Changing a helical minibinder against a winged helix-turn-helix regulator

The starting design is a helical minibinder of 94 residues, set against a winged helix-turn-helix transcriptional regulator from Amycolatopsis. All structures here are models, and their effects on binding are estimates that no experiment has tested.

Target: MTNKPDDLLGYVYEWLADQLTERIKSGDLPPMAPLPAERNLAAAYGVSLGTARHATRVLRKRGLVITVRSKGTYVAPQEPDQQ

Starting design: SINDVIKLVRYIIAVLRKLLRKGVKTPRPKSMNYFGGFLDAMIEQDGGKGEAIDRALAFQKKNEDAITKSKDAKELRRILKELEKLAKELEAAA

Modelled complex:
């Protein structure tokens, strides 16, 4: 069995959010690119749809993604260095 | 929101400045392939409001191919100046 974060209460969504954060920071998920649909994200990480939605909400609070209803979630552009 | 469009414009400015500094043959980041789709999504989210947003859309239509593919330094410098002007207009409208 792959890691099934649903069984770990709220920590599972935090673990998934951290995994996705690392992929965003590494450029594996490049700025402006769409994230996979939440259903596909859930399948890829072996988590529930609800957990995938919660992790995405965490990414939004971190400012790493922007969600557009009916279109999906996109990686936010990075700010210039002179912030 | 208009702030998200500002972030997009600033990001592209940074990419073009680096490209012109390092040489126009330098591979562009994969993110440039998503510029047009991202801008379209941002406009739809906010309802495409205001002259500044309209100018960002016109900019995208005019320059998307050059931003992703052009190896013409003169063309890219023109686009960079246009982007810098667009950024100021967006910031003033925010």
């Amino acid at each position: 069995m792959t890691n099934k974060p649903d069984d770990l209460l709220g920590y599972v969504y935090e673990w998934l959010a951290d995994q996705l954060t690392e992929r965003i920071k590494s450029g594996d998920l490049p700025p402006m690119a769409p994230l996979p649909a939440e259903r596909n994200l859930a399948a890829a990480y072996g988590v529930s749809l609800g957990t995938a939605r919660h992790a995405t909400r965490v990414l939004r609070k971190r400012g790493l993604v922007i969600t557009v209803r009916s279109k999906g979630t996109y990686v936010a552009p990075q700010e210039p260095d002179q912030q | 929101s208009i702030n998200d469009v500002i972030k997009l414009v600033r990001y592209i400015i940074a990419v073009l400045r680096k490209l012109l500094r390092k040489g126009v043959k330098t591979p562009r980041p994969k993110s440039m392939n998503y510029f047009g789709g991202f801008l379209d999504a941002m406009i739809e989210q906010d309802g495409g409001k205001g002259e500044a947003i309209d100018r960002a859309l016109a900019f995208q239509k005019k320059n998307e191919d050059a931003i992703t593919k052009s190896k013409d330094a003169k063309e890219l410098r023109r686009i960079l100046k246009e982007l810098e002007k667009l950024a100021k207009e967006l910031e003033a409208a925010a």

The binder meets the target with its first two helices. L8 and Y11 of helix 1 and K30, S31, Y34 and F35 of helix 2 gather around the target's proline-rich loop, P30 to P34. The binder's F38 reaches from that loop's M32 to the target's strand residues I66 and Y74 and loop residue P77. Farther along helix 2, A41, M42 and Q45 rest on the strands, and E44 forms a salt bridge with target K71. Each variant is made from the best design so far, the template, and compared with it.

1. What does K7->R/F35->M do? It is predicted to strengthen binding, and the variant becomes the template. In helix 1, K7 only grazes target P77, whereas R7 lies against it and donates a hydrogen bond to the backbone of target G63. M35 meets target M32 as the phenylalanine does. Either change could be responsible.

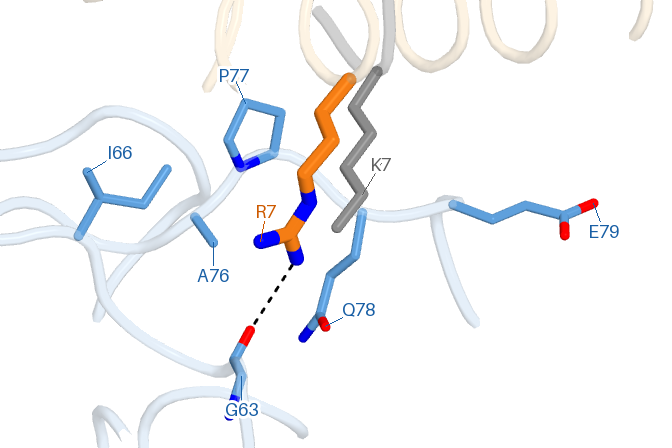
K7->R near target G63, I66 and A76 to E79, with the old side chain gray, the new one orange and the target's residues blue. These views use one predicted model apiece and draw its polar contacts as dashes; the description keeps to bonds found in a majority of the models.

2. And if that arginine changes again, R7->Q? Predicted binding stays about level, so R7 remains. Glutamine keeps the contact with target P77 but gives up the hydrogen bond to target G63, which suggests that neither this bond nor the positive charge contributes much.

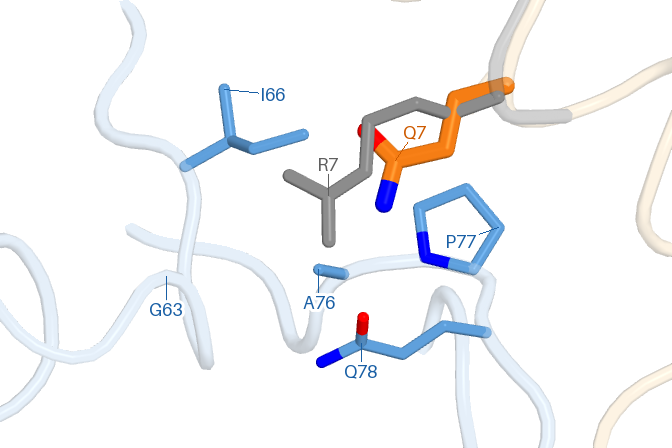
R7->Q beside target G63, I66 and A76 to Q78.

3. How does Y11->L/K30->E/F38->M fare? It underperforms badly in silico. L11 still reaches target M32 and P77 but loses the tyrosine's contacts with target P31 and Q78, and E30 lets go of target P30. M38 keeps the phenylalanine's partners. Replacing two broad rings probably thins the packing, though the charge reversal may also matter.

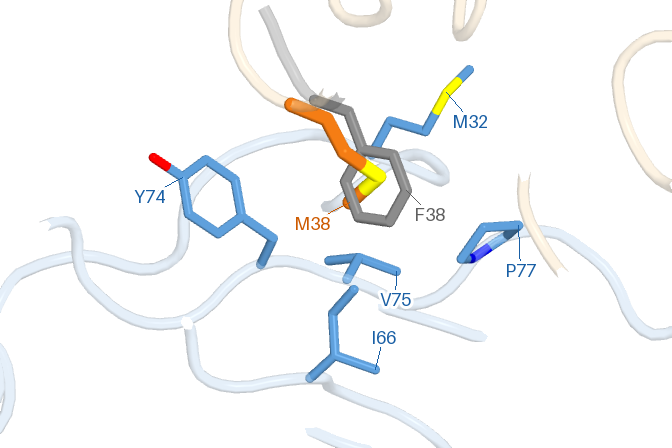
F38->M among target M32, I66, Y74, V75 and P77.

4. What about K18->E/M42->I/R77->E? The variant ties with the template in silico and is set aside. Binder positions 18, in helix 1, and 77, in helix 4, have no lasting contact with the target with either charge. I42 leaves target I66 and only brushes target V68, while E44 stops packing against target K71. Those contacts appear dispensable here.

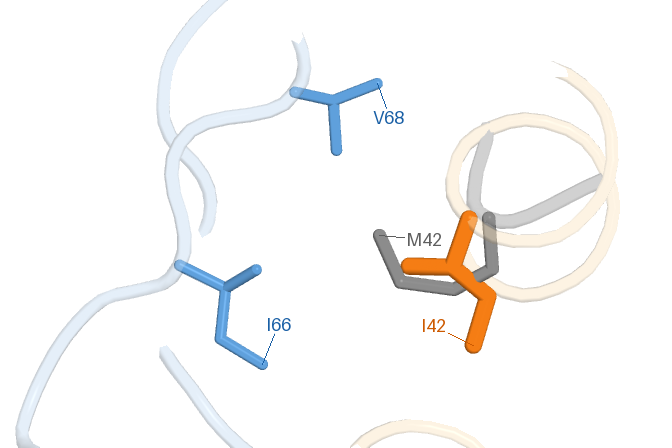
M42->I next to target I66 and V68.

5. Where does L8->F/Y34->M/F38->M lead? Predicted binding weakens greatly, and the model cannot place the binder reliably. In the template, L8 touches target M32, Y34 lies along the proline-rich loop, and F38 spans loop and strands. Flexible methionines may be poor substitutes for those flat rings, but the three changes cannot be separated here.

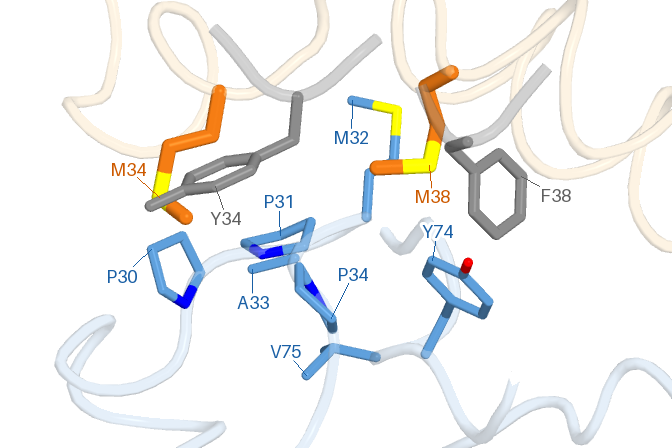
F38->M and Y34->M, with the variant laid onto the earlier design's pose, near target P30 to P34, Y74 and V75.

6. What comes of R78->K? Computed binding is essentially unchanged, and the template stays. This helix 4 position keeps its positive charge, and neither side chain engages the target.

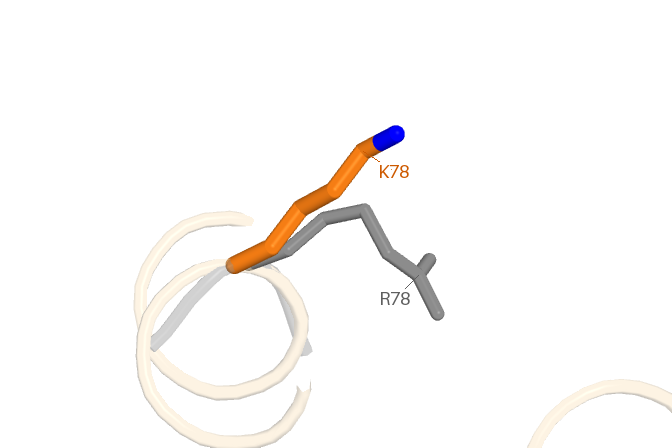
R78->K, with no target residue close enough to draw.

7. How does the design respond to F38->I/M42->F? It performs about equally in silico, so neither change is kept. The smaller I38 holds target M32 and Y74 but loses target I66 and P77. One turn along, F42 covers target I66 and V68, while the binder's L8, I12 and A41 pick up target P77, M32 and K71, respectively. Nonpolar packing lost in one place seems to be made up nearby.

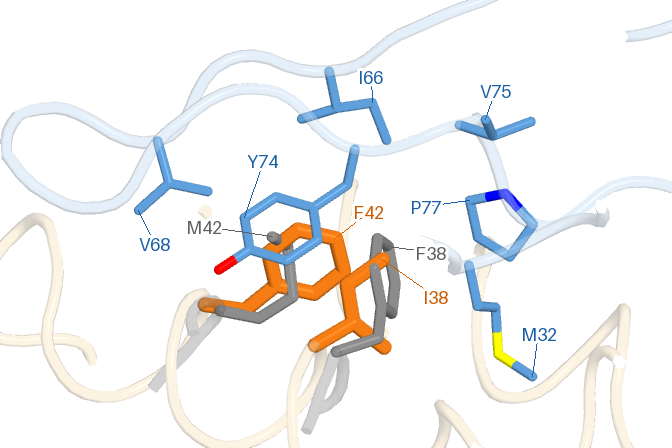
F38->I and M42->F with target M32, I66, V68, Y74 and P77.

8. What happens with F38->K/A41->V? The pair is predicted to weaken binding sharply, leaving no trustworthy arrangement of the complex. Lysine would bring a charge into the nonpolar patch that F38 occupies, and burying an unpaired charge is costly. Valine may also crowd target Y74, where the small A41 sits.

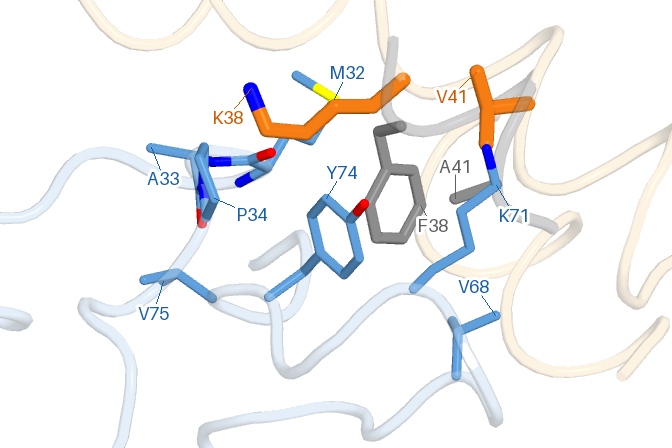
F38->K and A41->V, with the variant laid onto the earlier design's pose, near target M32, V68, K71 and Y74.

9. And S31->W/Y34->L/Q45->L, all in helix 2? This variant falls far below the template in silico, with no dependable position on the target. The template has S31 against target P31, Y34 along the same loop and Q45 on target V68. Tryptophan may be too bulky for the serine's place, and leucine may cover less of the loop than tyrosine does.

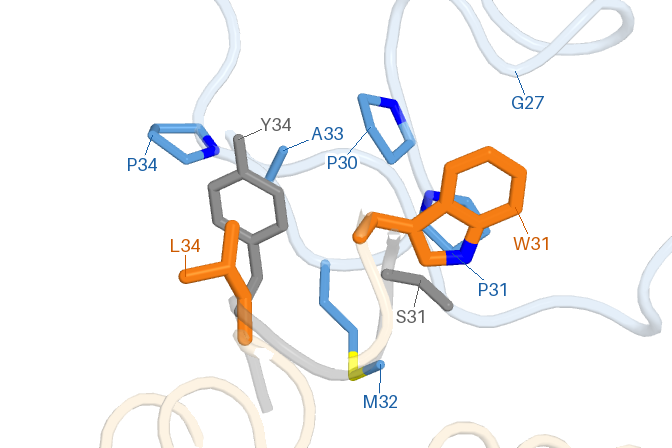
Y34->L and S31->W, with the variant laid onto the earlier design's pose, beside target G27 and P30 to P34.

10. What should we expect from L8->M/S31->V? It underperforms in silico. M8 meets target M32 as leucine does, V31 keeps target P31 and adds target M32, and the binder's A41 gains target K71. These contacts do not explain the decline. One possibility is that valine, branched close to the backbone, sits poorly in helix 2.

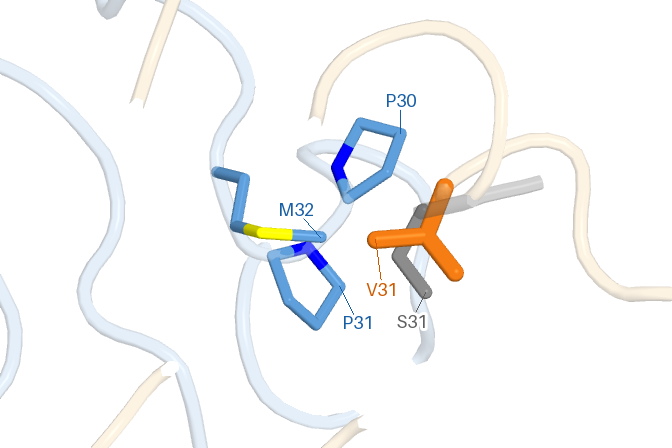
S31->V beside target P30, P31 and M32.

11. What does L8->F do alone? It outperforms the template in silico and is carried forward. Position 8 still rests on target M32, now with an aromatic face, which plausibly fits methionine's sulfur and methyl group better. Elsewhere, K30 gains a hydrogen bond to the backbone of target G27, and M42 reaches target Y74. The loss in variant 5 therefore probably involves its methionines.

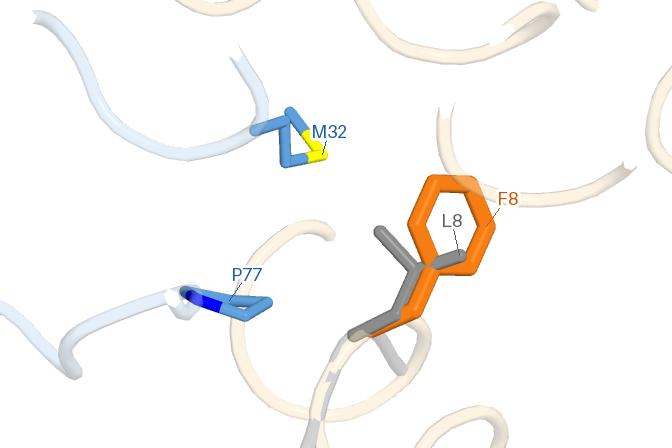
L8->F with target M32 and P77.

12. How about M35->F/F38->Y/M42->L? Together they are predicted to strengthen binding, giving a new template. Y38 keeps target M32, I66, Y74 and P77, with no hydrogen bond to the target evident for its hydroxyl. The restored F35 only skims target M32, as L42 does target I66. The binder's A41 and E44 gain target V68, although D4 leaves target I66, K30 eases off target P30, and E44 loses its salt bridge. Helix 2 may sit better on the strands, but no single change can take the credit.

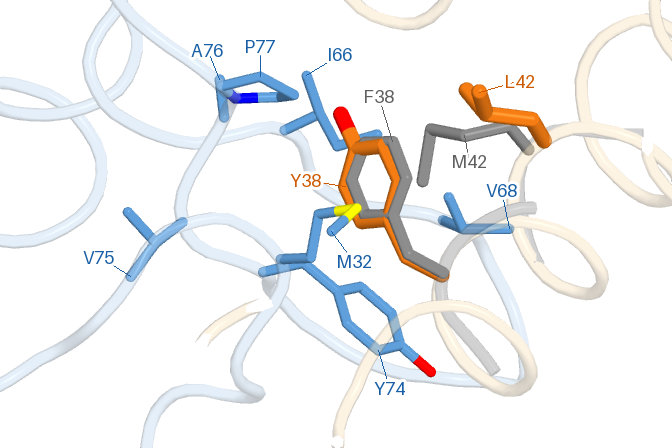
F38->Y and M42->L among target M32, I66, V68 and Y74 to P77.

13. What follows from Y11->K/K18->T/E44->Q? Modeled binding becomes much weaker, and the binder's placement is uncertain. In the template, Y11 covers target P31, M32 and P77, E44 lies on target V68 and K71, and K18 has no stable partner. Exchanging a ring for a charge against prolines and methionine is a likely cause, though it is not tested alone.

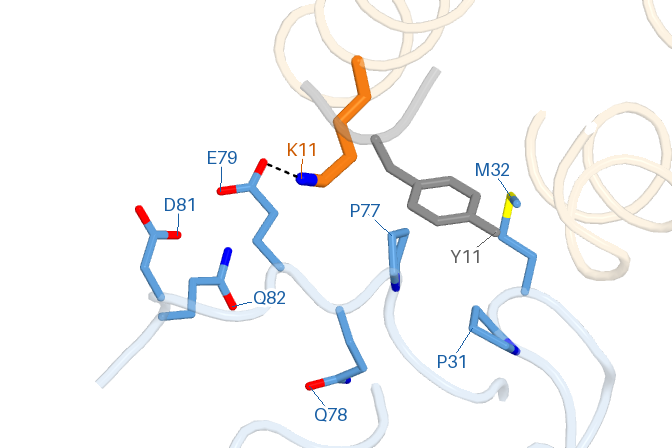
Y11->K near target P31, M32, P77 and Q78.

14. What of M32->L, at the binder's own position 32? It underperforms by a wide margin in silico. Both side chains at this helix 2 position merely graze the target's M32. A41 loses target V68 and R7 gains a hydrogen bond to the backbone of target P77, shifts that hardly explain so large a drop. The methionine may help position the binder's helices.

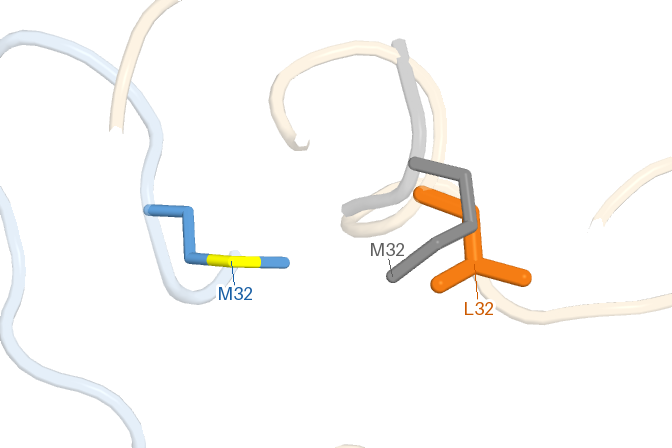
The binder's M32->L beside the target's M32.

15. How does F8->G/K18->H turn out? It is predicted to weaken binding greatly. G8 makes only glancing contact with target M32 and P77, as H18 does with target Q83. The binder's D4, R7 and F35 gain some packing, but R7 loses its hydrogen bond, and A41 and E44 leave target V68. Glycine probably leaves a hollow where the ring sits and may loosen helix 1, though histidine could contribute.

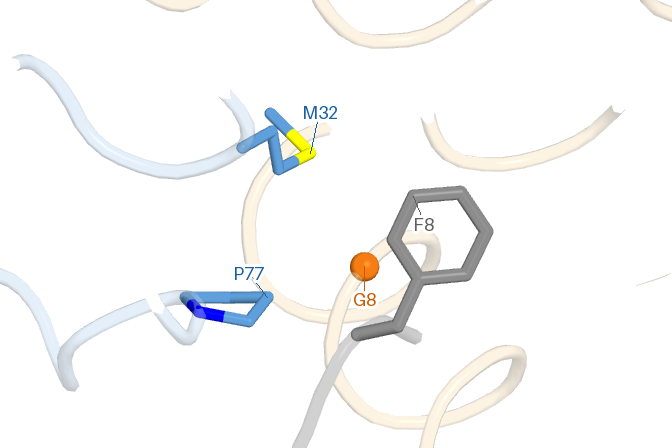
F8->G with target M32 and P77.

16. What is the effect of K22->S/K30->Q/S31->L? The variant does far worse in silico, and no convincing complex emerges. In the template, K22 in helix 1 has no regular partner and K30 only brushes target G27 and P30. Suspicion thus falls on leucine crowding target P31, in keeping with the other variants that enlarge S31, although two positive charges also disappear.

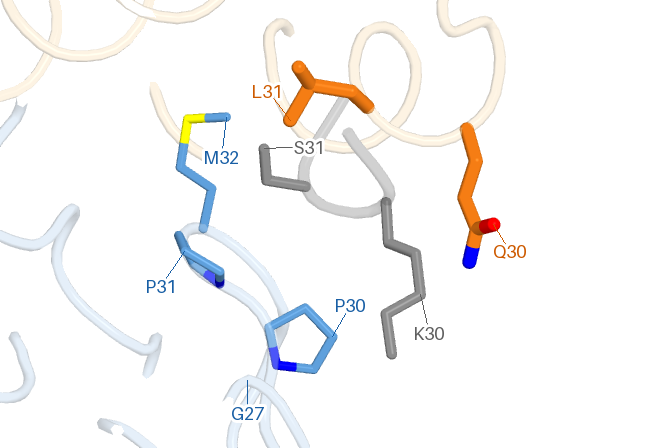
S31->L and K30->Q near target G27 and P30 to M32.

17. And Y11->S/Y34->I? Predicted binding drops steeply, and the binder cannot be positioned with any certainty. The template's tyrosines reach the proline-rich loop from different helices and share target M32. Serine is short and polar, and isoleucine lacks a flat face, so much of that cover is presumably lost.

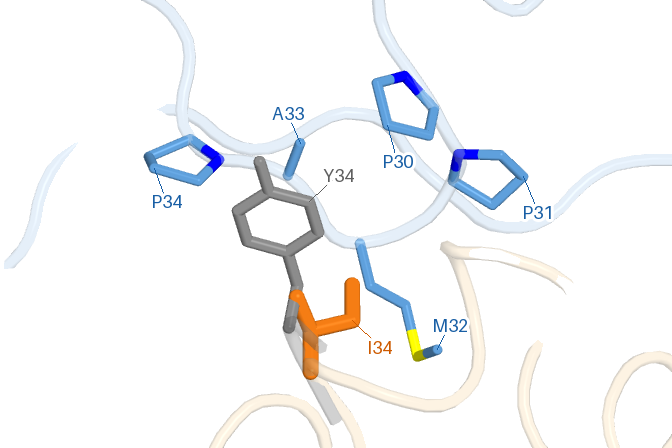
Y34->I, with the variant laid onto the earlier design's pose, along target P30 to P34.

18. Where does K18->L/A41->L leave the design? It underperforms heavily in silico. Position 18 still has no lasting target contact. L41 keeps target Y74 but trades target V68 for K71. Despite gains at the binder's R7 and K30, E44 loses target V68 and K71, and Y34 loses target P30. The larger side chain at 41 probably pushes helix 2 out of its close fit.

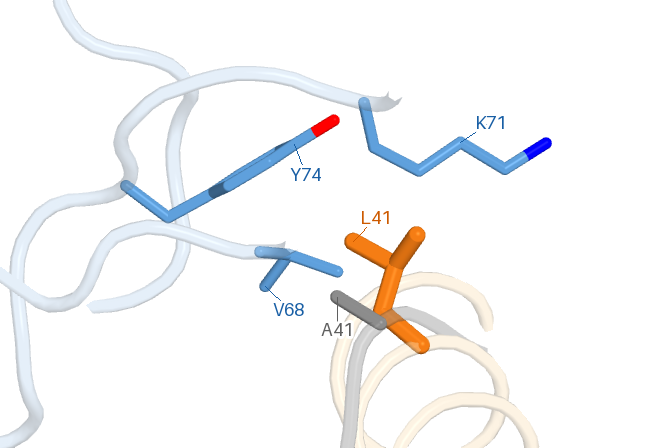
A41->L among target V68, K71 and Y74.

19. What does S31->D bring? This change is predicted to weaken binding severely. Aspartate gives up serine's contact with target P31. Y38 gains target A76 and E44 a hydrogen bond to target S70, but R7 loses its bond to target G63 and A41 leaves target V68. Taken with the tryptophan, valine and leucine variants, this suggests that position 31 has little room, with charge a possible further burden.

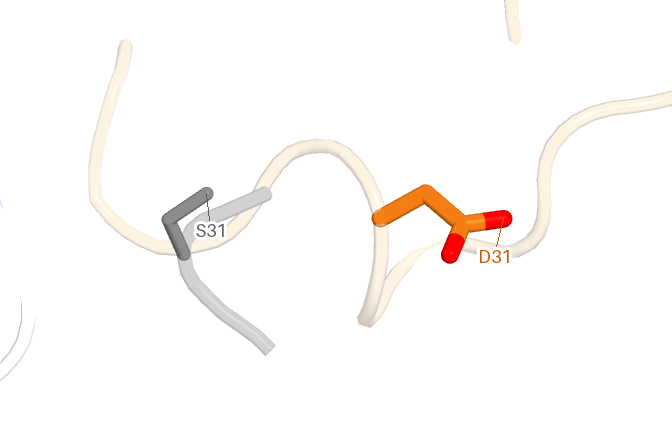
S31->D, with the old binder laid onto the new pose and no target residue close enough to draw.

The best design overall is variant 12, which far outperforms the start in silico and has a confidently modeled interface. It carries K7->R/L8->F/F38->Y/M42->L, with position 35 back at phenylalanine.

Final design: SINDVIRFVRYIIAVLRKLLRKGVKTPRPKSMNYFGGYLDALIEQDGGKGEAIDRALAFQKKNEDAITKSKDAKELRRILKELEKLAKELEAAA

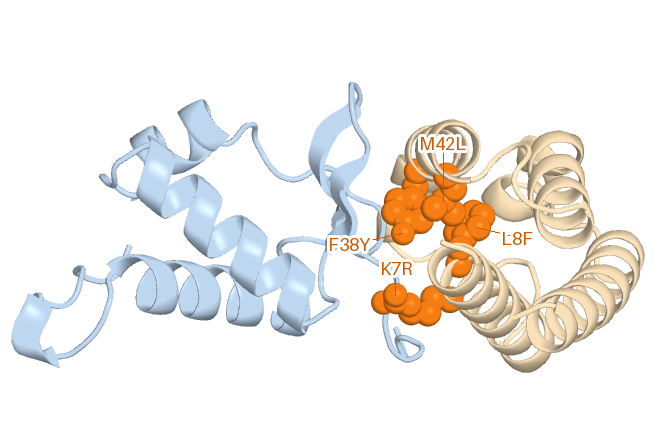
The final complex, with the target pale blue, the binder pale orange and side chains that differ from the start as orange spheres.

What, then, does this target want from a binder? The predictions favor aromatic side chains around the target's M32 and neighboring prolines: phenylalanine at binder position 8, tyrosines at 11 and 34, and a ring at 38 that also reaches target I66 and Y74. Only the benefit of F8 is shown in isolation, and isoleucine at 38 is tolerated alongside phenylalanine at 42. They also favor small residues where helix 2 meets the target, serine at 31 and alanine at 41, and keeping the binder's own M32. Binder positions 7 and 42 allow some variety, and the E44 salt bridge appears optional. The models argue against stripping away the rings without replacing their packing, putting charge at 11, 31 or 38, and adding bulk at 31 or 41.